The binder covers a patch of a protein-tyrosine-phosphatase from a Gemmatimonadaceae bacterium where helices present leucine and methionine side chains, bordered by charged residues and loops.

Target sequence: MNVLFVCTGNTCRSPLAENFAKASAAKRGMRDFTATSAGTNAWDGSPASDGALLVGMERQLDLGAHRSRKLTRDMVAAADLILVMSAAHLEPVRQLGGGGKVHLIDEYGSDGGSSEGVSDPFGGELDSYREAADSLERAISGMFDRLAR

Starting minibinder, 94 residues: DEIDEEVERIIKKFEKLLEFLAEVKNNVKEKKEEEGDEEDLEKWLEKFKDLFEKIVSRNADKYLAGEKDPERRKKIKKKVIEKLIEKFKELLEQ

The predicted pose of the binder on its target:
Amino acid sequence: MNVLFVCTGNTCRSPLAENFAKASAAKRGMRDFTATSAGTNAWDGSPASDGALLVGMERQLDLGAHRSRKLTRDMVAAADLILVMSAAHLEPVRQLGGGGKVHLIDEYGSDGGSSEGVSDPFGGELDSYREAADSLERAISGMFDRLAR
Amino acid sequence: DEIDEEVERIIKKFEKLLEFLAEVKNNVKEKKEEEGDEEDLEKWLEKFKDLFEKIVSRNADKYLAGEKDPERRKKIKKKVIEKLIEKFKELLEQ
Repeated sequence: MNVLFVCTGNTCRSPLAENFAKASAAKRGMRDFTATSAGTNAWDGSPASDGALLVGMERQLDLGAHRSRKLTRDMVAAADLILVMSAAHLEPVRQLGGGGKVHLIDEYGSDGGSSEGVSDPFGGELDSYREAADSLERAISGMFDRLAR
Repeated sequence: DEIDEEVERIIKKFEKLLEFLAEVKNNVKEKKEEEGDEEDLEKWLEKFKDLFEKIVSRNADKYLAGEKDPERRKKIKKKVIEKLIEKFKELLEQ
């Protein structure tokens, strides 16, 4: 199972989601699981934002090796599941061939119980990054529960 | 002097980051002390120090992008980093 997480810049929400998913898969003993991330309007090679790095460290996630990637058609084709952070990301992914495998992350993780996405913490206070991390952790826990059914 | 004024201007831009760092350190320290895992706390603090230094260097580069004189930019950056490392060491001792 190859999951691709997508936000705009690939420096905040999607690297957090990627690393939450990797940590959760390892804790669950899932050997056939991969997570990656990319951005719909990203430059290649940028580190995770300061807020994402710090909230990651607070949650025992080391985002220090993360380098941003611009979303490509090949990445979309290689993914089994694509989870976007907001509704605005759906159309760019679909234009690259995402089809029926692209979903809003909180909607997928709640099986339709929530569909507001995860707010962009970029440029905000520490609490904004914590709120995004809480939302992502809940959504990713629900993703694994759904995948296990 | 003019360099010292610029150093202080840039240091002020780090006030929010330093508050952020203090809060993160205190939260993690409290949790790990409740769990009784002092060795894990020390390893985490080493990683946290490394992260701090990287974040400070990148933000200092950003704040100095407008300084066109390479030698002046280098001198200001060095002073900024030295002062912020001192503040960080005080943070870790609390």

The binder's first helix lies against target Leu54, Glu58, Glu125, Leu126 and Arg130, while its second runs across target Pro47, Asp50, Leu53, Leu54 and Met57. Every structure and binding effect here is computed, not measured.

## Mutant 1: E23N

Binder Glu23, on the first helix, forms a salt bridge with target Arg130. With asparagine in its place, predicted affinity rises, and this mutant becomes the incumbent, the design on which further swaps are made. Asn23 rests against Arg130, and binder Phe20 reaches target Val55 and Glu58, although binder Lys16 loses its salt bridge to target Glu125. The gain may come from this resettling of the helix.

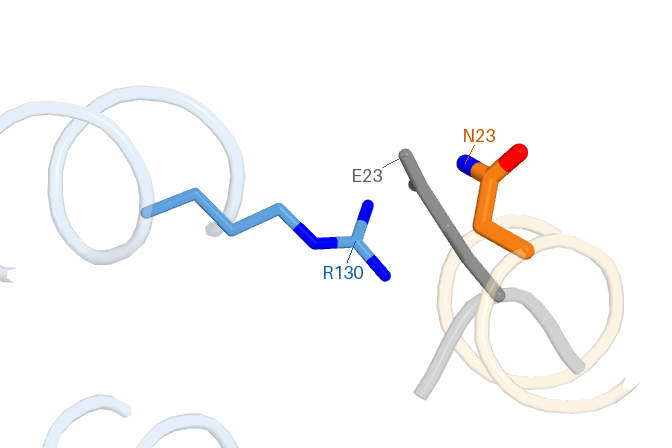
E23N beside target Arg130, with the old binder laid onto the new pose, the old side chain gray, the new one orange and the target blue. These views use one predicted model apiece and draw its polar contacts as dashes; the text follows the consensus of the predictions, so the two can differ.

## Mutant 2: F20D

Binder Phe20 touches target Leu54, Val55, Glu58, Leu126 and Arg130, and its backbone hydrogen-bonds to that arginine. Aspartate is predicted to be helpful and is kept. Asp20 touches only Leu126, but binder Lys16 regains its salt bridge, binder Leu21 meets Leu54, and binder Asn23 hydrogen-bonds to Arg130. Despite its broad contacts, the ring may have held its neighbours away from better ones.

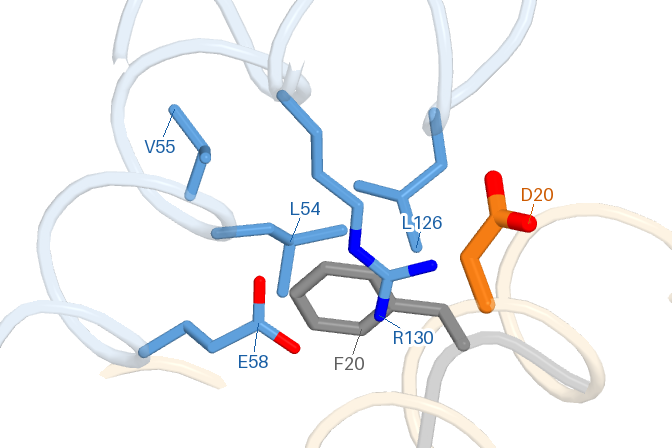
F20D among target Leu54, Val55, Glu58, Leu126 and Arg130.

## Mutant 3: D20E

Binder Asp20, which lies against target Leu126, is lengthened by one methylene. Predicted affinity falls, so aspartate stays. Glu20 has the same charge and the same partner, which suggests that length is the difficulty.

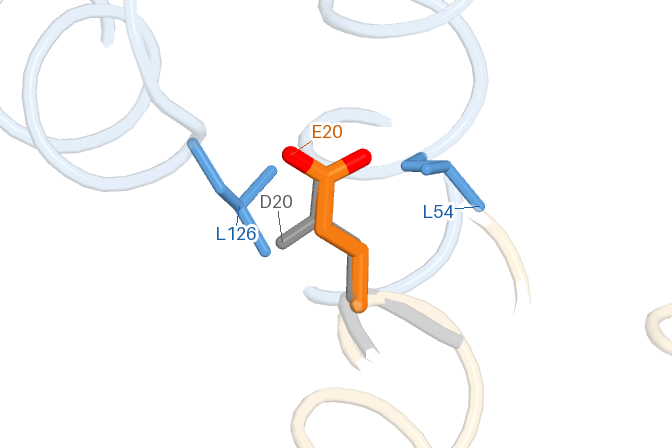
D20E near target Leu54 and Leu126.

## Mutant 4: N27D

Further along the first helix, binder Asn27 hydrogen-bonds to target Glu58. Making it an acid is predicted to be harmful, and the incumbent stands. Asp27 gains a salt bridge to target Arg130 but puts a negative charge beside Glu58. Trading a hydrogen-bond donor for that repulsion probably costs more than the bridge returns.

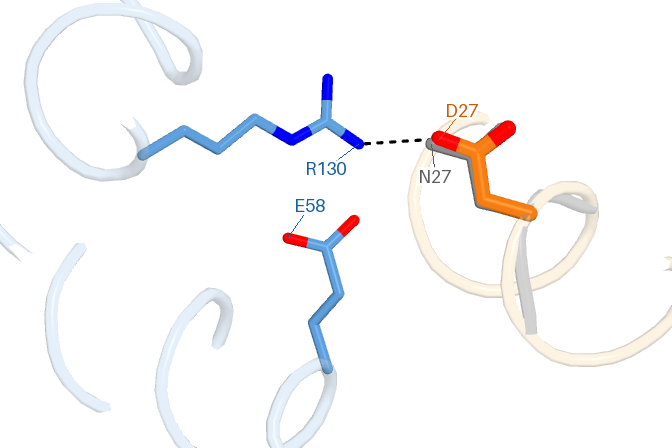
N27D with target Glu58 and Arg130.

## Mutant 5: N27R

Binder Asn27, the partner of target Glu58, now becomes a long, positive residue. Predicted affinity is essentially unchanged, and asparagine remains. Arg27 lies against target Arg130, like charge against like, while binder Asn23 picks up target Leu126. Added packing may offset the repulsion and the missing hydrogen bond.

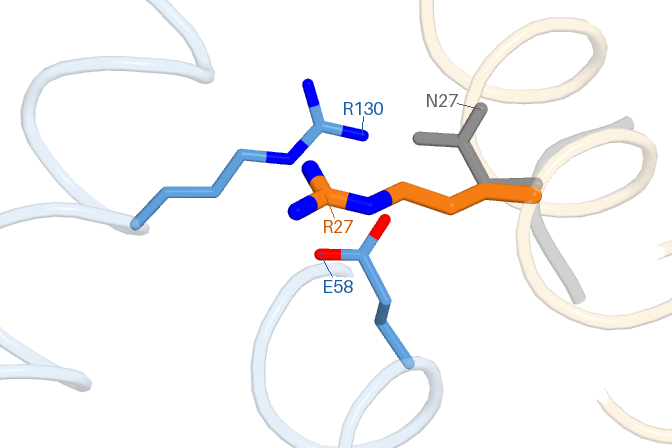
N27R with target Glu58 and Arg130.

## Mutant 6: L51F

On the second helix, binder Leu51 sits on target Leu53, Leu54 and Met57. Phenylalanine raises predicted affinity, giving a new incumbent. The ring keeps those partners; binder Phe48 gains contact with Met57 as binder Lys47 loses it, and binder Asp20 and Asn23 reach target Leu54 and Leu126, respectively. A larger nonpolar side chain probably fills this hydrophobic patch better.

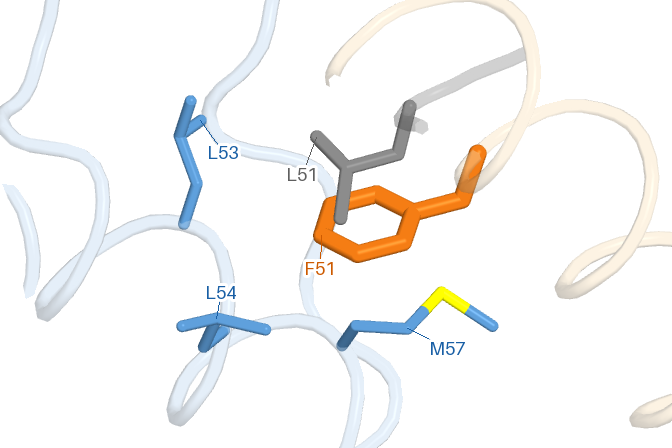
L51F against target Leu53, Leu54 and Met57.

## Mutant 7: K16R

Binder Lys16 pairs with target Glu125, in a loop. Arginine is predicted to be harmless but brings no advantage, so it is not adopted. Arg16 leans on Glu125 and hydrogen-bonds to the backbone of target Gly124, apparently an even trade for the salt bridge.

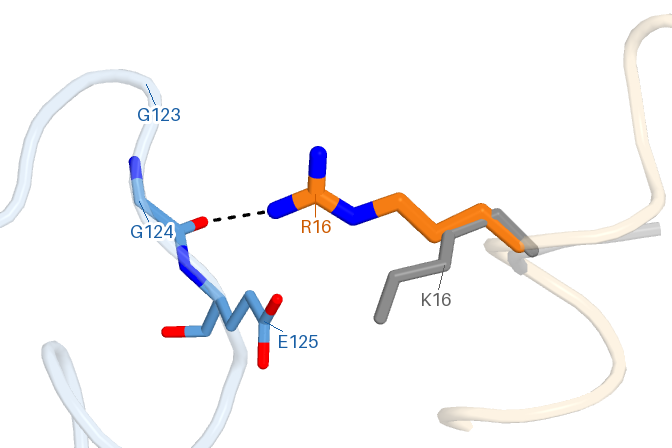
K16R beside target Gly123, Gly124 and Glu125.

## Mutant 8: K32N

Binder Lys32, on the first helix, only grazes target Gln60. Predicted affinity falls sharply with asparagine, and the swap is dropped. Asn32 has no stable target partner, and binder Asp20 loses target Leu54. These small changes do not explain so large a loss.

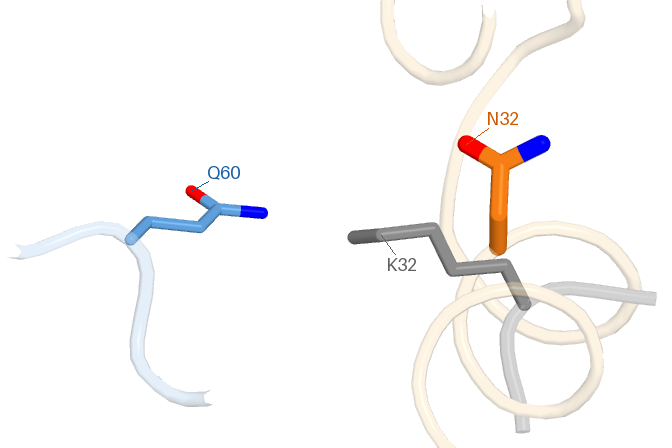
K32N near target Gln60.

## Mutant 9: N59H

Binder Asn59, on the second helix, hydrogen-bonds to target Asp50. Histidine lowers predicted affinity and is set aside. The hydrogen bond survives, but binder Ile55 leaves target Asp50 and Leu53, and binder Arg58 loses its bond to the backbone of target Ala48. The bulkier ring seems to keep its own contact at its neighbours' expense.

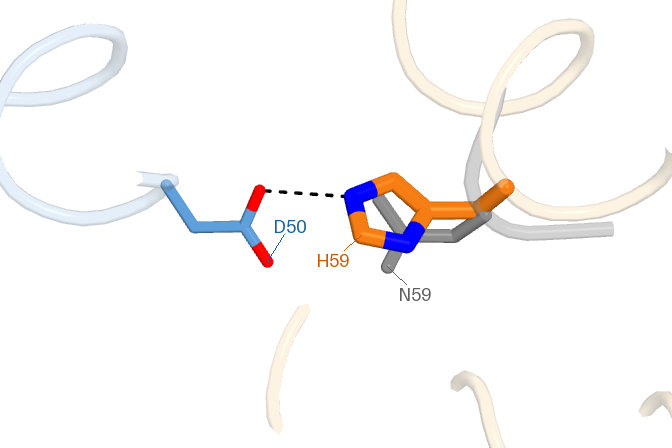
N59H beside target Asp50.

## Mutant 10: R58M

Binder Arg58 rests on target Pro47, hydrogen-bonds to the backbone of target Ala48 and forms a salt bridge with target Asp50. With methionine, predicted affinity holds about level, and the incumbent is retained. Met58 keeps only the Pro47 contact. The polar interactions may add little overall, perhaps because water competes for them.

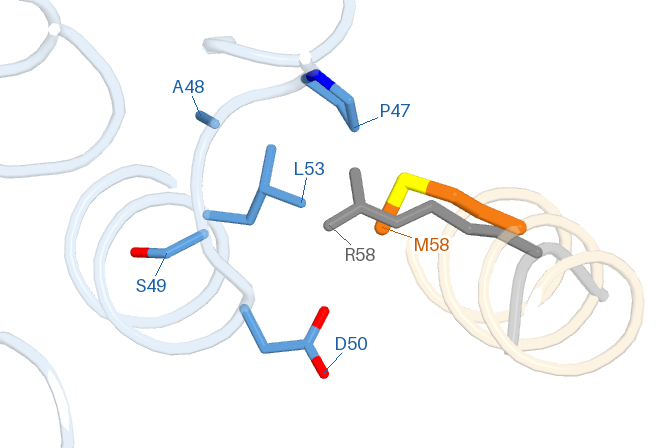
R58M with target Pro47, Ala48, Ser49, Asp50 and Leu53.

## Mutant 11: F51D

Binder Phe51 covers target Leu53, Leu54 and Met57. Aspartate here is predicted to be very harmful, so the ring stays. Of those partners Asp51 retains only Leu53, and it sits close to the negative target Asp62; binder Asp20 and Val24 also lose Leu54. Lost hydrophobic cover and charge repulsion probably both contribute.

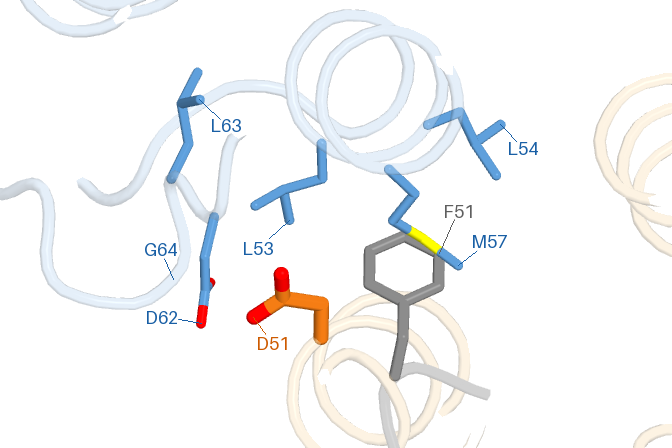
F51D among target Leu53, Leu54, Met57 and Asp62.

## Mutant 12: N27H

Histidine replaces binder Asn27, which hydrogen-bonds to target Glu58. The swap is predicted to be harmless, though it is not carried forward. His27 lies against Glu58 without the hydrogen bond. Taken with the arginine and aspartate mutants, this suggests that avoiding negative charge matters more here than keeping the bond.

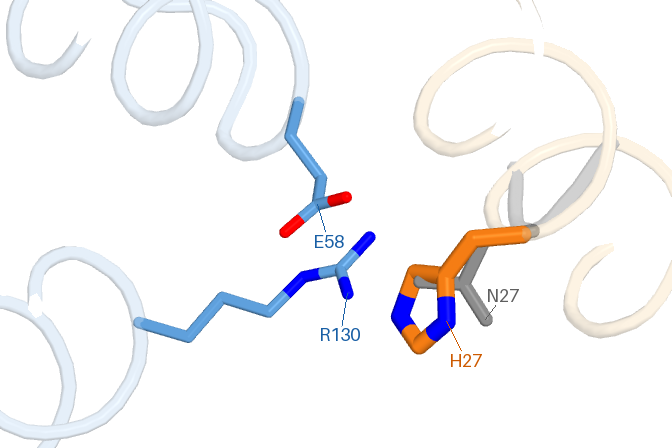
N27H with target Glu58 and Arg130.

## Mutant 13: K32T

Binder Lys32, with its glancing contact to target Gln60, becomes threonine. Predicted affinity falls steeply, and lysine is kept. Thr32 still brushes Gln60, while binder Phe51 loses target Leu54 and binder Ile55 loses target Leu53. Both threonine and asparagine remove a positive charge and suit a helix less well than lysine, so long-range electrostatics or helix stability could be responsible.

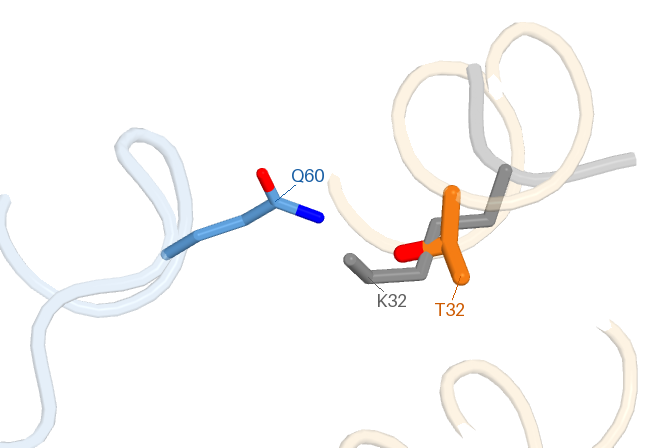
K32T near target Gln60, with the old binder laid onto the new pose.

## Mutant 14: N59R

The amide of binder Asn59, hydrogen-bonded to target Asp50, gives way to arginine. This is predicted to be harmful, and the incumbent stays. Arg59 makes a salt bridge with Asp50, but binder Asp20, Ile55 and Arg58 lose target Leu54, Leu53 and Pro47, respectively. As with histidine, extra bulk appears to disturb the surrounding fit.

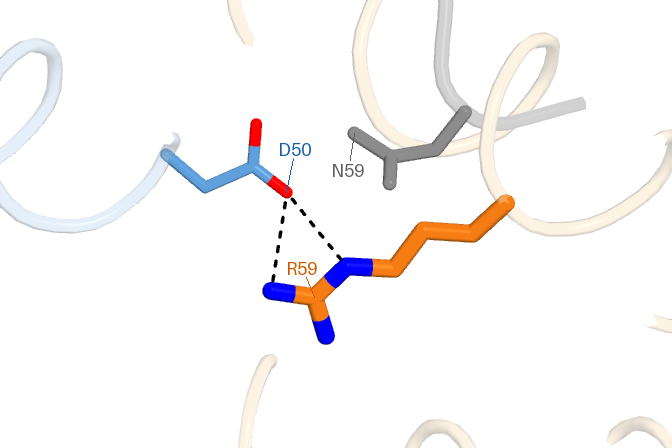
N59R beside target Asp50.

## Mutant 15: D20I

In the incumbent, binder Asp20 touches target Leu54 and Leu126. Isoleucine brings a large fall in predicted affinity and is discarded. The mutant cannot be placed reliably on the target, so its contacts cannot be read. A bulky, branched side chain may fit poorly here, even beside leucines.

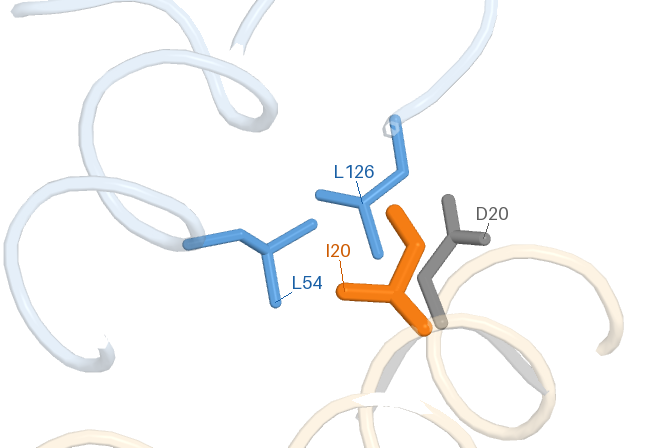
D20I near target Leu54 and Leu126, with the mutant laid onto the earlier design's pose.

## Mutant 16: F51Y

This swap adds a hydroxyl to binder Phe51, seated on target Leu53, Leu54 and Met57. Predicted affinity falls a long way, and phenylalanine remains. Tyr51 hydrogen-bonds to target Asp62 and the backbone of target Leu63 and Gly64, but leaves Leu54, as do binder Asp20 and Val24. Satisfying the hydroxyl probably draws the binder away from that leucine.

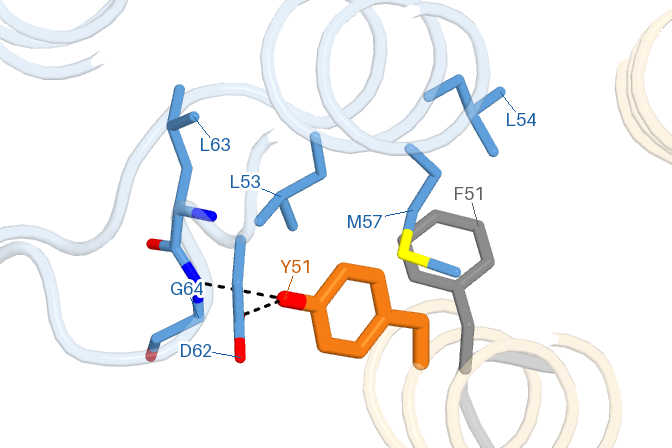
F51Y among target Leu53, Leu54, Met57, Asp62, Leu63 and Gly64.

## Mutant 17: D20W

Tryptophan takes the place of binder Asp20, against target Leu54 and Leu126. It is predicted to be strongly harmful and is not kept. Trp20 adds contacts with target Glu58 and Arg130, but the binder shifts: its Leu21 loses Leu54, and its Asn23 loses Leu126 and the hydrogen bond to Arg130. Like the original phenylalanine, the large ring seems to displace useful neighbours.

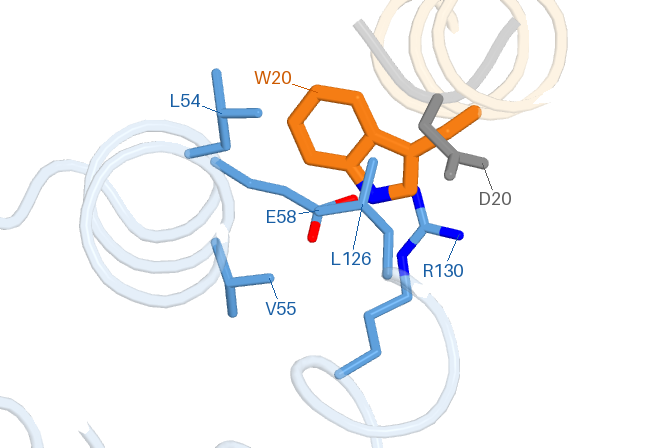
D20W among target Leu54, Val55, Glu58, Leu126 and Arg130, with the old binder laid onto the new pose.

## What the target wants

The best design carries E23N, F20D and L51F. Its predicted affinity is far above that of the start, and its interface is modelled with confidence.

Final sequence: DEIDEEVERIIKKFEKLLEDLANVKNNVKEKKEEEGDEEDLEKWLEKFKDFFEKIVSRNADKYLAGEKDPERRKKIKKKVIEKLIEKFKELLEQ

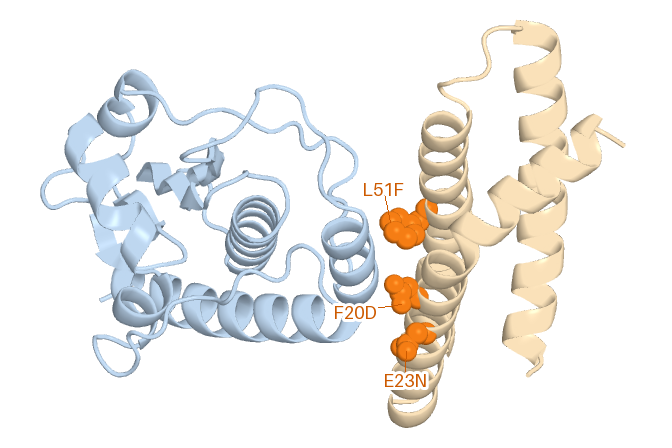
The final complex, with the target pale blue, the binder pale orange and the side chains changed by E23N, F20D and L51F as orange spheres.

The predictions favor nonpolar cover over target Leu53, Leu54 and Met57, supplied by binder Phe51 together with Leu21, Val24, Trp44, Phe48 and Ile55. At binder position 51, phenylalanine does better than leucine, and an acid or an added hydroxyl is costly. Binder position 20 does best with a short aspartate, ahead of every larger residue tried.

Around that core, the predictions favor compact amides: binder Asn23 against target Arg130, and binder Asn59 against target Asp50. Binder position 27 accepts asparagine, histidine or arginine, but an acid beside target Glu58 is best avoided. Binder position 16 takes lysine or arginine near target Glu125, and position 58 takes arginine or methionine over target Pro47. Binder Lys32 is worth keeping despite its faint contact. Across this surface, a new salt bridge or hydrogen bond is not predicted to pay when it pulls the surrounding residues out of place.